# Changing a helical minibinder against a Sushi domain

The starting design was an 85-residue helical minibinder that lay with its first two helices against a Sushi domain protein from Strongyloidea.

Target sequence: MLSVVKCDHLEPPPNAVLLSPPRTNYHRGDVLLFGCLPNHILTGGDFVVCQANGKWTDFITKCDPFCRHPGVPVHGASTSPPKDYYLVGEKIVFYCPSHEYKLNAENVLTCIGAGKWSRKVPLCVLDKRN

Starting design: SLEETRNTLENFKQLFKLFEEDPESENIAETLLPMFKNFERLYREYGGPEIRKEMKEEVRKAIKSPAFKHLPKEARERMRKFAGE

Backbone model:
């Protein structure tokens, strides 16, 4: 008699969603595929396999929130080369290359959530002291 | 990002290898479709010429696998188009 090994429902990891077709029953060799919510980067394995012991494979799937570079203001620049993405806590520093201009607000932005910066990109405005 | 794209390439290779070991698995075959859609997206959005070349090569290998014919029609068509066939 062949034993039918089943795996229980597995909730997606934090900030992840199920991408494989949902099923009520999972057997040995079946897989679950995960993706991340918008503005999250997936690292590690994105699927798990139902093992012969009735447990899903153990691997680290992480969906980490990120921000994209918000663009530079007219007459402005950022001090670092643009990155593909910025994780929560990472910063961008702005400046105005020409001495004719100064920033009208704080020059540092911090990524504080998925697609969310701590403040608006500052503007470069004419520096009346020049 | 290159990291995200390289991770996706590695995950595709691993799942397709499992599929080759059980090509009659309807579950794995159906799962490869959404995985490949994400693979296509990352190919277009991220990565330099080296990772893009690796992605093409892996899809071409997958097309030549005896398991390929067991994929859903949509997955087979997407992979062929991706490979330039």
């Amino acid at each position: 008699m062949l034993s039918v090994v089943k795996c229980d429902h597995l909730e997606p990891p934090p900030n992840a969603v199920l991408l494989s077709p949902p099923r009520t029953n999972y057997h040995r060799g079946d897989v679950l595929l995960f993706g991340c919510l918008p503005n999250h980067i997936l690292t590690g394995g994105d699927f798990v396999v139902c093992q012969a012991n009735g447990k899903w494979t153990d691997f680290i799937t992480k969906c980490d929130p990120f921000c994209r570079h918000p663009g530079v203001p007219v007459h402005g620049a950022s001090t670092s080369p643009p990155k593909d993405y910025y994780l929560v806590g990472e910063k961008i520093v702005f400046y105005c290359p020409s001495h004719e201009y100064k920033l009208n607000a704080e020059n540092v932005l911090t990524c504080i959530g998925a697609g969310k910066w701590s403040r608006k990109v500052p503007l470069c405005v004419l520096d009346k002291r020049n | 990002s290159l990291e995200e794209t390289r991770n996706t390439l590695e995950n595709f290779k691993q799942l397709f290898k499992l599929f080759e070991e059980d090509p009659e698995s309807e579950n794995i075959a159906e799962t490869l479709l959404p995985m490949f859609k994400n693979f296509e997206r990352l190919y277009r959005e991220y990565g330099g010429p080296e990772i893009r070349k690796e992605m093409k090569e892996e899809v071409r290998k997958a097309i030549k696998s005896p398991a390929f014919k067991h994929l859903p029609k949509e997955a087979r068509e997407r992979m062929r188009k991706f490979a330039g066939e």

Helix 1 ran from the target's Y85, past I41 and G44, to F47. Helix 2 covered the target's V31, L33 and the loop from L19 to P21. All the structures and outcomes here were computed, not measured. Each variant was compared with the parent sequence, the best design up to that point.

## L15F and E30K

We began with binder L15, which rested on the target's V31 and F47, and E30, which lay against the target's P21. The modelled interface deteriorated, and the variant had no reliable placement. The ring may have been too bulky, or the charge reversal unwelcome.

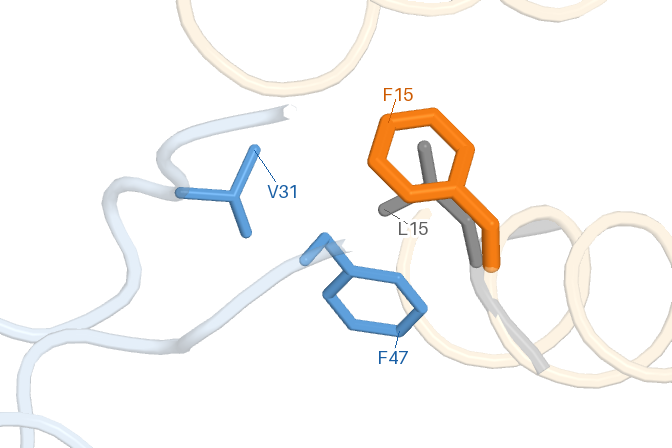
L15F laid onto the parent's pose near target V31 and F47, with the old side chain gray, the new one orange and target residues blue. In every panel, a dashed line is a polar contact in that particular model; the text counts only contacts that most of the models share.

## N11H and Y46M

Binder N11 hydrogen-bonded to the target's G44 backbone and to D46, while binder Y46 bonded to the target's R68. Replacing both was predicted to be deleterious, and the pose became uncertain. Histidine may not have matched asparagine's geometry, and methionine lacks tyrosine's hydroxyl.

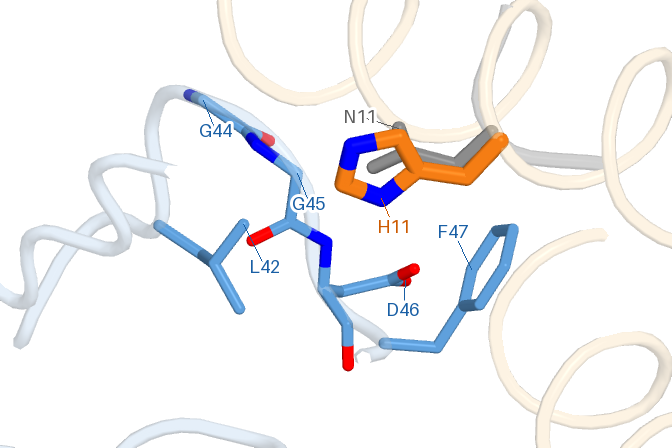
N11H laid onto the parent's pose near target G44, G45 and D46.

## E3Y and F16W

Binder E3 made a hydrogen bond to the target's Y85, whereas F16 had no lasting contact. The modelled interface improved, and both changes were carried forward. Y3 now packed against the target's I41 and T43, although binder Y46 lost its bond to R68. A ring covering this partly nonpolar strand is a plausible explanation, but W16, still without steady contact, may also have contributed.

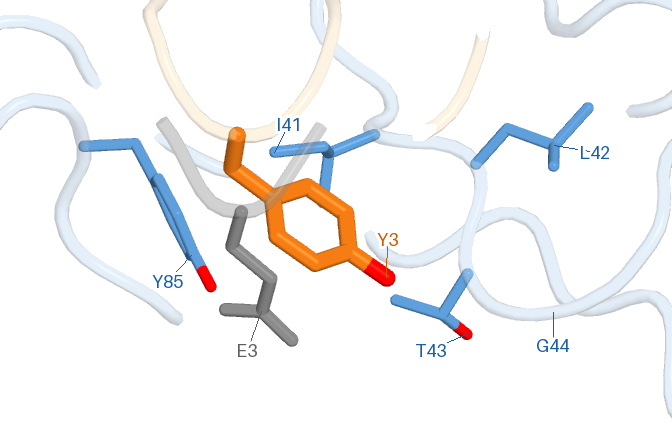
E3Y with target I41, T43 and Y85.

## N7G and L15E

In the new parent sequence, binder N7 bonded to the backbone of the target's L42 and G44, and L15 still sat on V31 and F47. The pair was predicted to be strongly deleterious, leaving no dependable pose. Glycine has no side chain to make those bonds, and glutamate probably suited the nonpolar patch poorly.

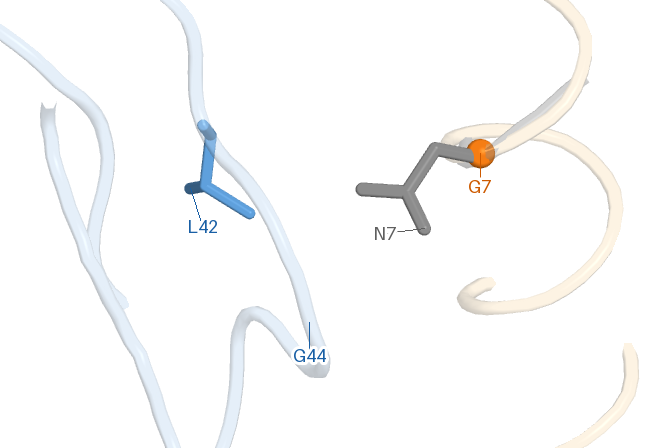
N7G laid onto the parent's pose near target L42 and G44.

## L18V and P34S

Binder L18 leaned on the target's F47, and P34 on its L19 and L33. Here the modelled interface deteriorated sharply, and the binder could not be placed with confidence. Valine is shorter than leucine and serine more polar than proline, so either could have thinned the hydrophobic contact.

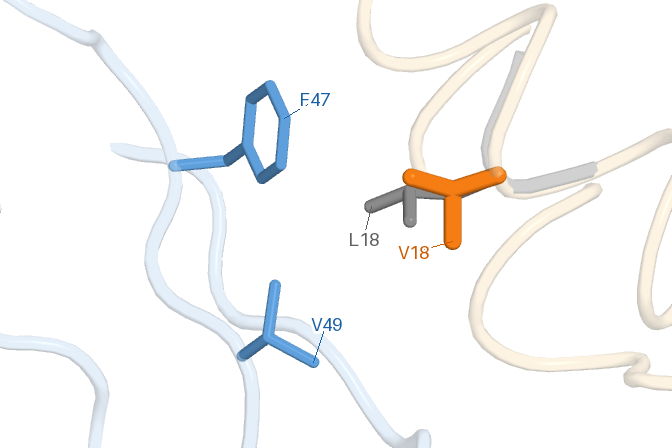
L18V laid onto the parent's pose near target F47 and V49.

## L9F, G48P and G84E

None of these three binder residues touched the target consistently. Together the changes were predicted to be beneficial, and all entered the parent sequence. The new residues made no steady contact either, but binder Y3 gained a backbone hydrogen bond to the target's D84, and Y46 again bonded to the target's R68 and packed against it. Replacing flexible glycines may have steadied the fold, though the contacts did not reveal the cause.

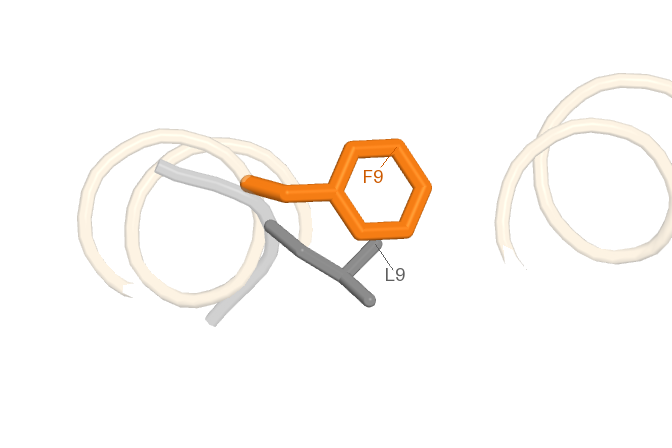
L9F, with no target residue near enough to draw.

## I28S, M35F and E45I

Binder I28 grazed the target's G29 and V31, M35 packed against its L33 and F47, and E45 brushed its R68. A large deterioration of the modelled interface followed, with no trustworthy pose. Phenylalanine may have crowded position 35, but the variant also gave up a hydrophobic side chain and an acid near an arginine.

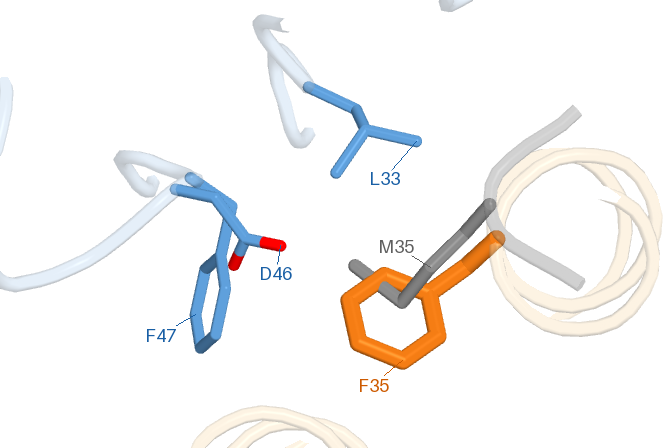
M35F with target L33, D46 and F47.

## Y3F, L18E and P34A

Binder Y3 packed against the target's I41, T43 and Y85, L18 against F47, and P34 against L33. This combination was predicted to be deleterious. F3 retained all of tyrosine's contacts, but E18 let go of the target's F47, and A34 only skimmed L19 and L33. The lost hydrophobic packing seemed a likelier cause than the missing hydroxyl.

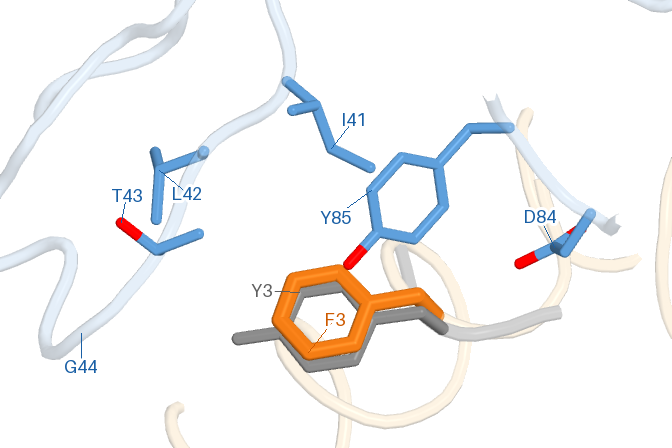
Y3F with target I41, T43, D84 and Y85.

## L15V and E45Q

Binder L15 was resting on the target's F47, and E45 lightly touched R68. The modelled interface deteriorated badly, and no clear pose emerged. Although both changes look conservative, valine has less reach and suits helices less well, and glutamine gives up the charge that complements arginine.

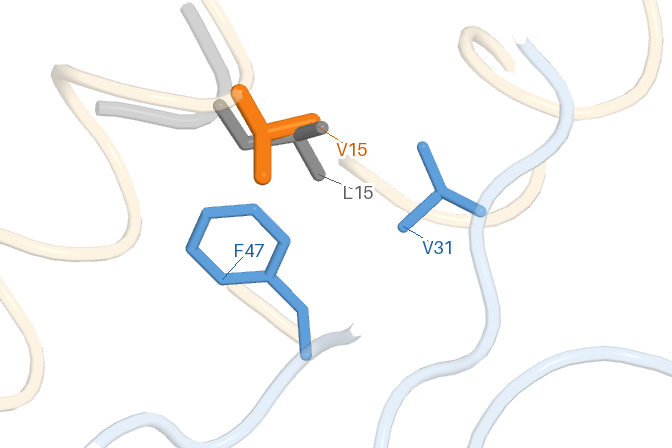
L15V with target V31 and F47.

## N7T and P34H

Binder N7 bonded to the target's backbone at L42 and G44, while P34 lay against L33. The variant was predicted to be neutral, so the parent sequence stayed. T7 only brushed its partners, and H34 still packed against L33. Binder Y3 and S25 gained bonds to the target's L42 and G29 backbones, perhaps offsetting losses that included E30's salt bridge to the target's R23.

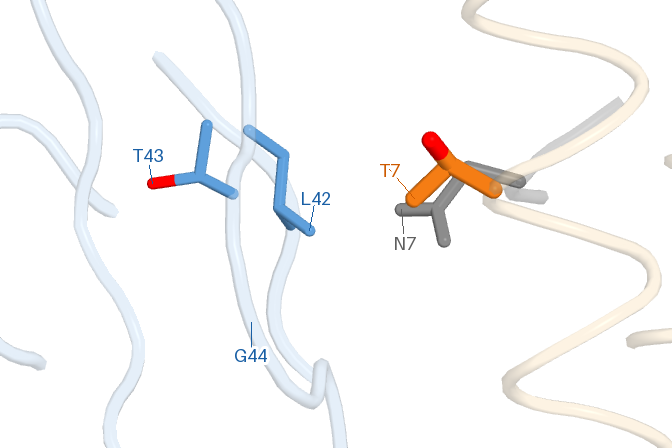
N7T with target L42, T43 and G44.

## N7H and T31S

This variant changed the same backbone-bonding N7, along with binder T31, which packed against the target's V31 and L33. It was predicted to be highly deleterious, and its placement was unresolved. Histidine may have been too large where threonine had fitted, or serine may have missed threonine's methyl group against the nonpolar strands.

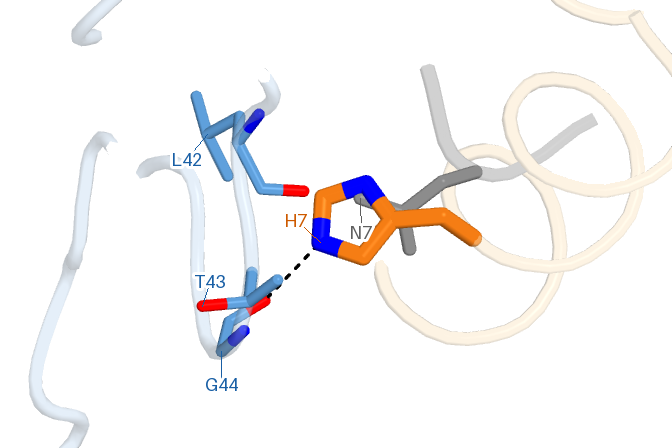
N7H with target L42, T43 and G44.

## Q14P and M35A

Binder Q14 lay against the target's F47, and M35 against both L33 and F47. The modelled interface improved greatly, and this became the parent sequence. P14 still packed against F47, while A35 scarcely reached L33.

Elsewhere, binder Y3 bonded to the target's L42 backbone, E4 reached its F66 and N38 its L19. Binder P34 left the target's L33, and Y46 left R68. Smaller side chains may have let the helices settle differently, which would be notable given that proline usually strains a helix. Neither change was tested alone.

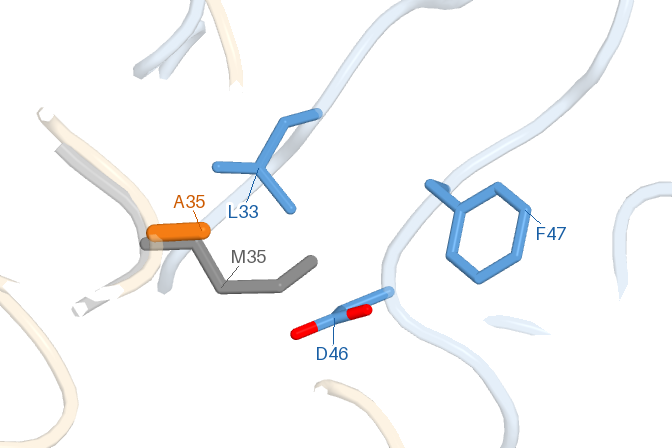
M35A with target L33, D46 and F47.

## L15W and E26D

Binder L15 again covered the target's V31 and F47, while E26 just reached its R23. The predicted effect was severely deleterious, with no credible pose. Tryptophan probably overfilled a site that seemed sized for leucine, though the shorter acid could have played a part.

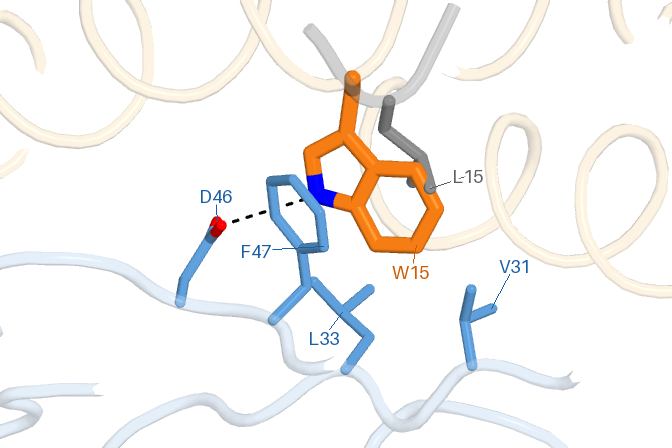
L15W with target V31, L33 and F47.

## E4D and P14G

Binder E4 packed against the target's I41 and F66, and P14 against F47. The modelled interface was essentially no better or worse, and neither change was kept. D4 held I41 and traded F66 for a bond to the target's L42 backbone, while G14 hardly touched F47. This suggested that proline itself was not essential at position 14.

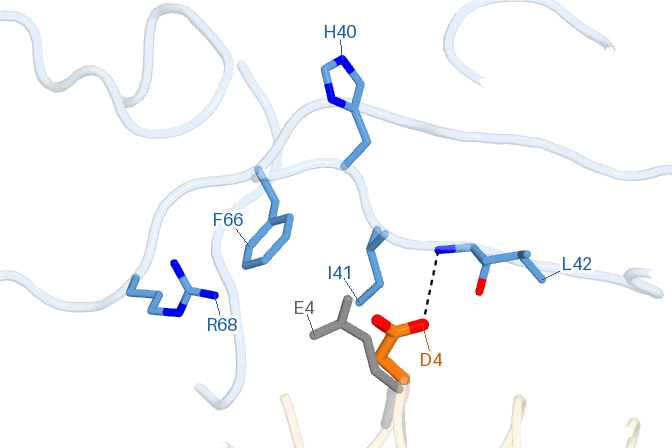
E4D with target I41, L42 and F66.

## E4K, L15K and T31G

Binder E4 touched the target's I41 and F66, L15 its V31 and F47, and T31 its S20, V31 and L33. With all three replaced, the modelled interface deteriorated steeply and the pose was indeterminate. A charge on the hydrophobic patch and the loss of threonine's packing were both likely liabilities, as was a lysine near the target's R68.

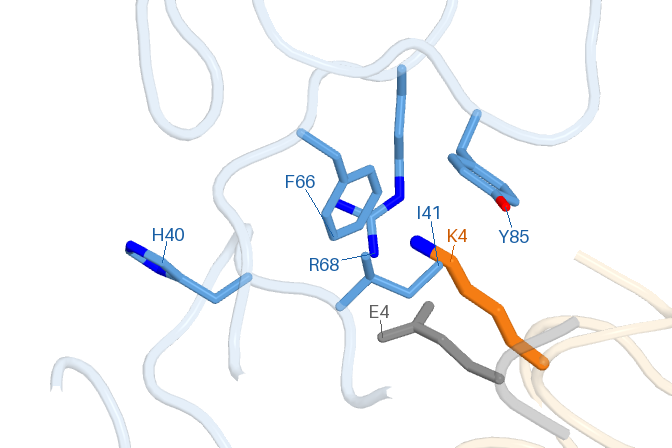
E4K laid onto the parent's pose near target I41, F66 and R68.

## L18Q and N27K

Binder L18 rested on the target's F47, while N27 lay against its D30 and bonded to its V31 backbone. These changes were predicted to be markedly deleterious, and no convincing pose remained. Glutamine made the F47 contact more polar, and lysine, despite the nearby acid, was probably too long to preserve the backbone bond.

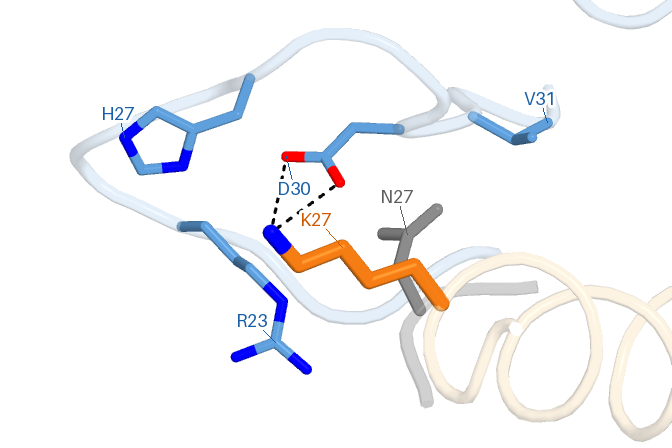
N27K with target R23, D30 and V31.

## L2S and N27S

Binder L2 bonded through its backbone to the target's D84, and N27 held D30 and V31 as before. The prediction was neutral, and the parent sequence was retained. S2 added a side-chain bond to D84, and S27 kept both of asparagine's contacts, suggesting that a short polar residue was enough. Binder P34 regained the target's L33, but Y3 lost its L42 bond and E4 its F66 contact.

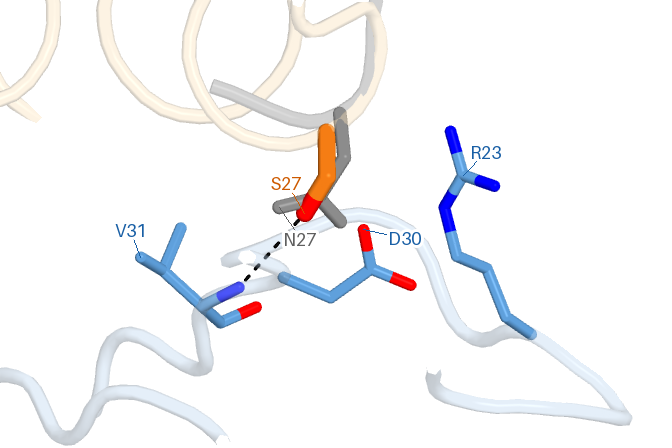
N27S with target R23, D30 and V31.

## The final design and what the target favors

The best design overall carried E3Y, L9F, Q14P, F16W, M35A, G48P and G84E. Its modelled interface was confidently placed and greatly improved over the start.

Final design: SLYETRNTFENFKPLWKLFEEDPESENIAETLLPAFKNFERLYREYGPPEIRKEMKEEVRKAIKSPAFKHLPKEARERMRKFAEE

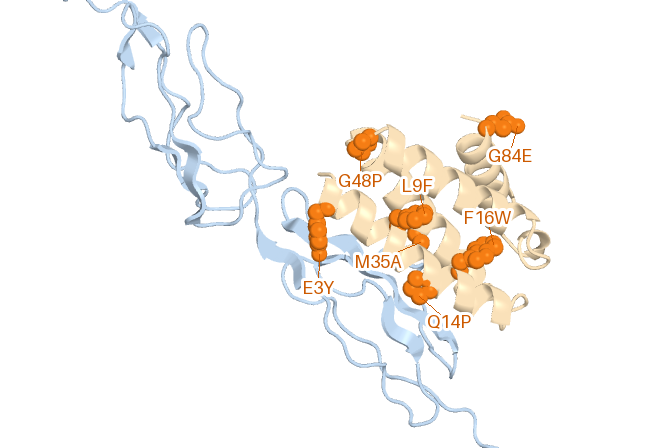
The whole final complex, with the target pale blue, the binder pale orange and side chains that differ from the start as orange spheres.

Changes always came in groups, so these preferences are inferences. The predictions favored covering the target's V31, L33 and F47 with binder leucines at 15 and 18 and threonine at 31. Every variant that altered one of those three fared worse, whether the replacement was larger, smaller or charged.

Around that core, the predictions favored an aromatic ring at binder position 3, against the target's I41, T43 and Y85. Short polar side chains at binder positions 7, 11 and 27 suited the target's exposed backbone at L42, G44 and V31, and the binder's E30 and E45 formed salt bridges with the target's R23 and R68. Small residues did well at binder positions 14 and 35, while position 34 tolerated histidine.

On these predictions, the things to avoid are charge on the hydrophobic patch, extra bulk at binder positions 15 and 35, and larger side chains where the binder reaches for the target's backbone.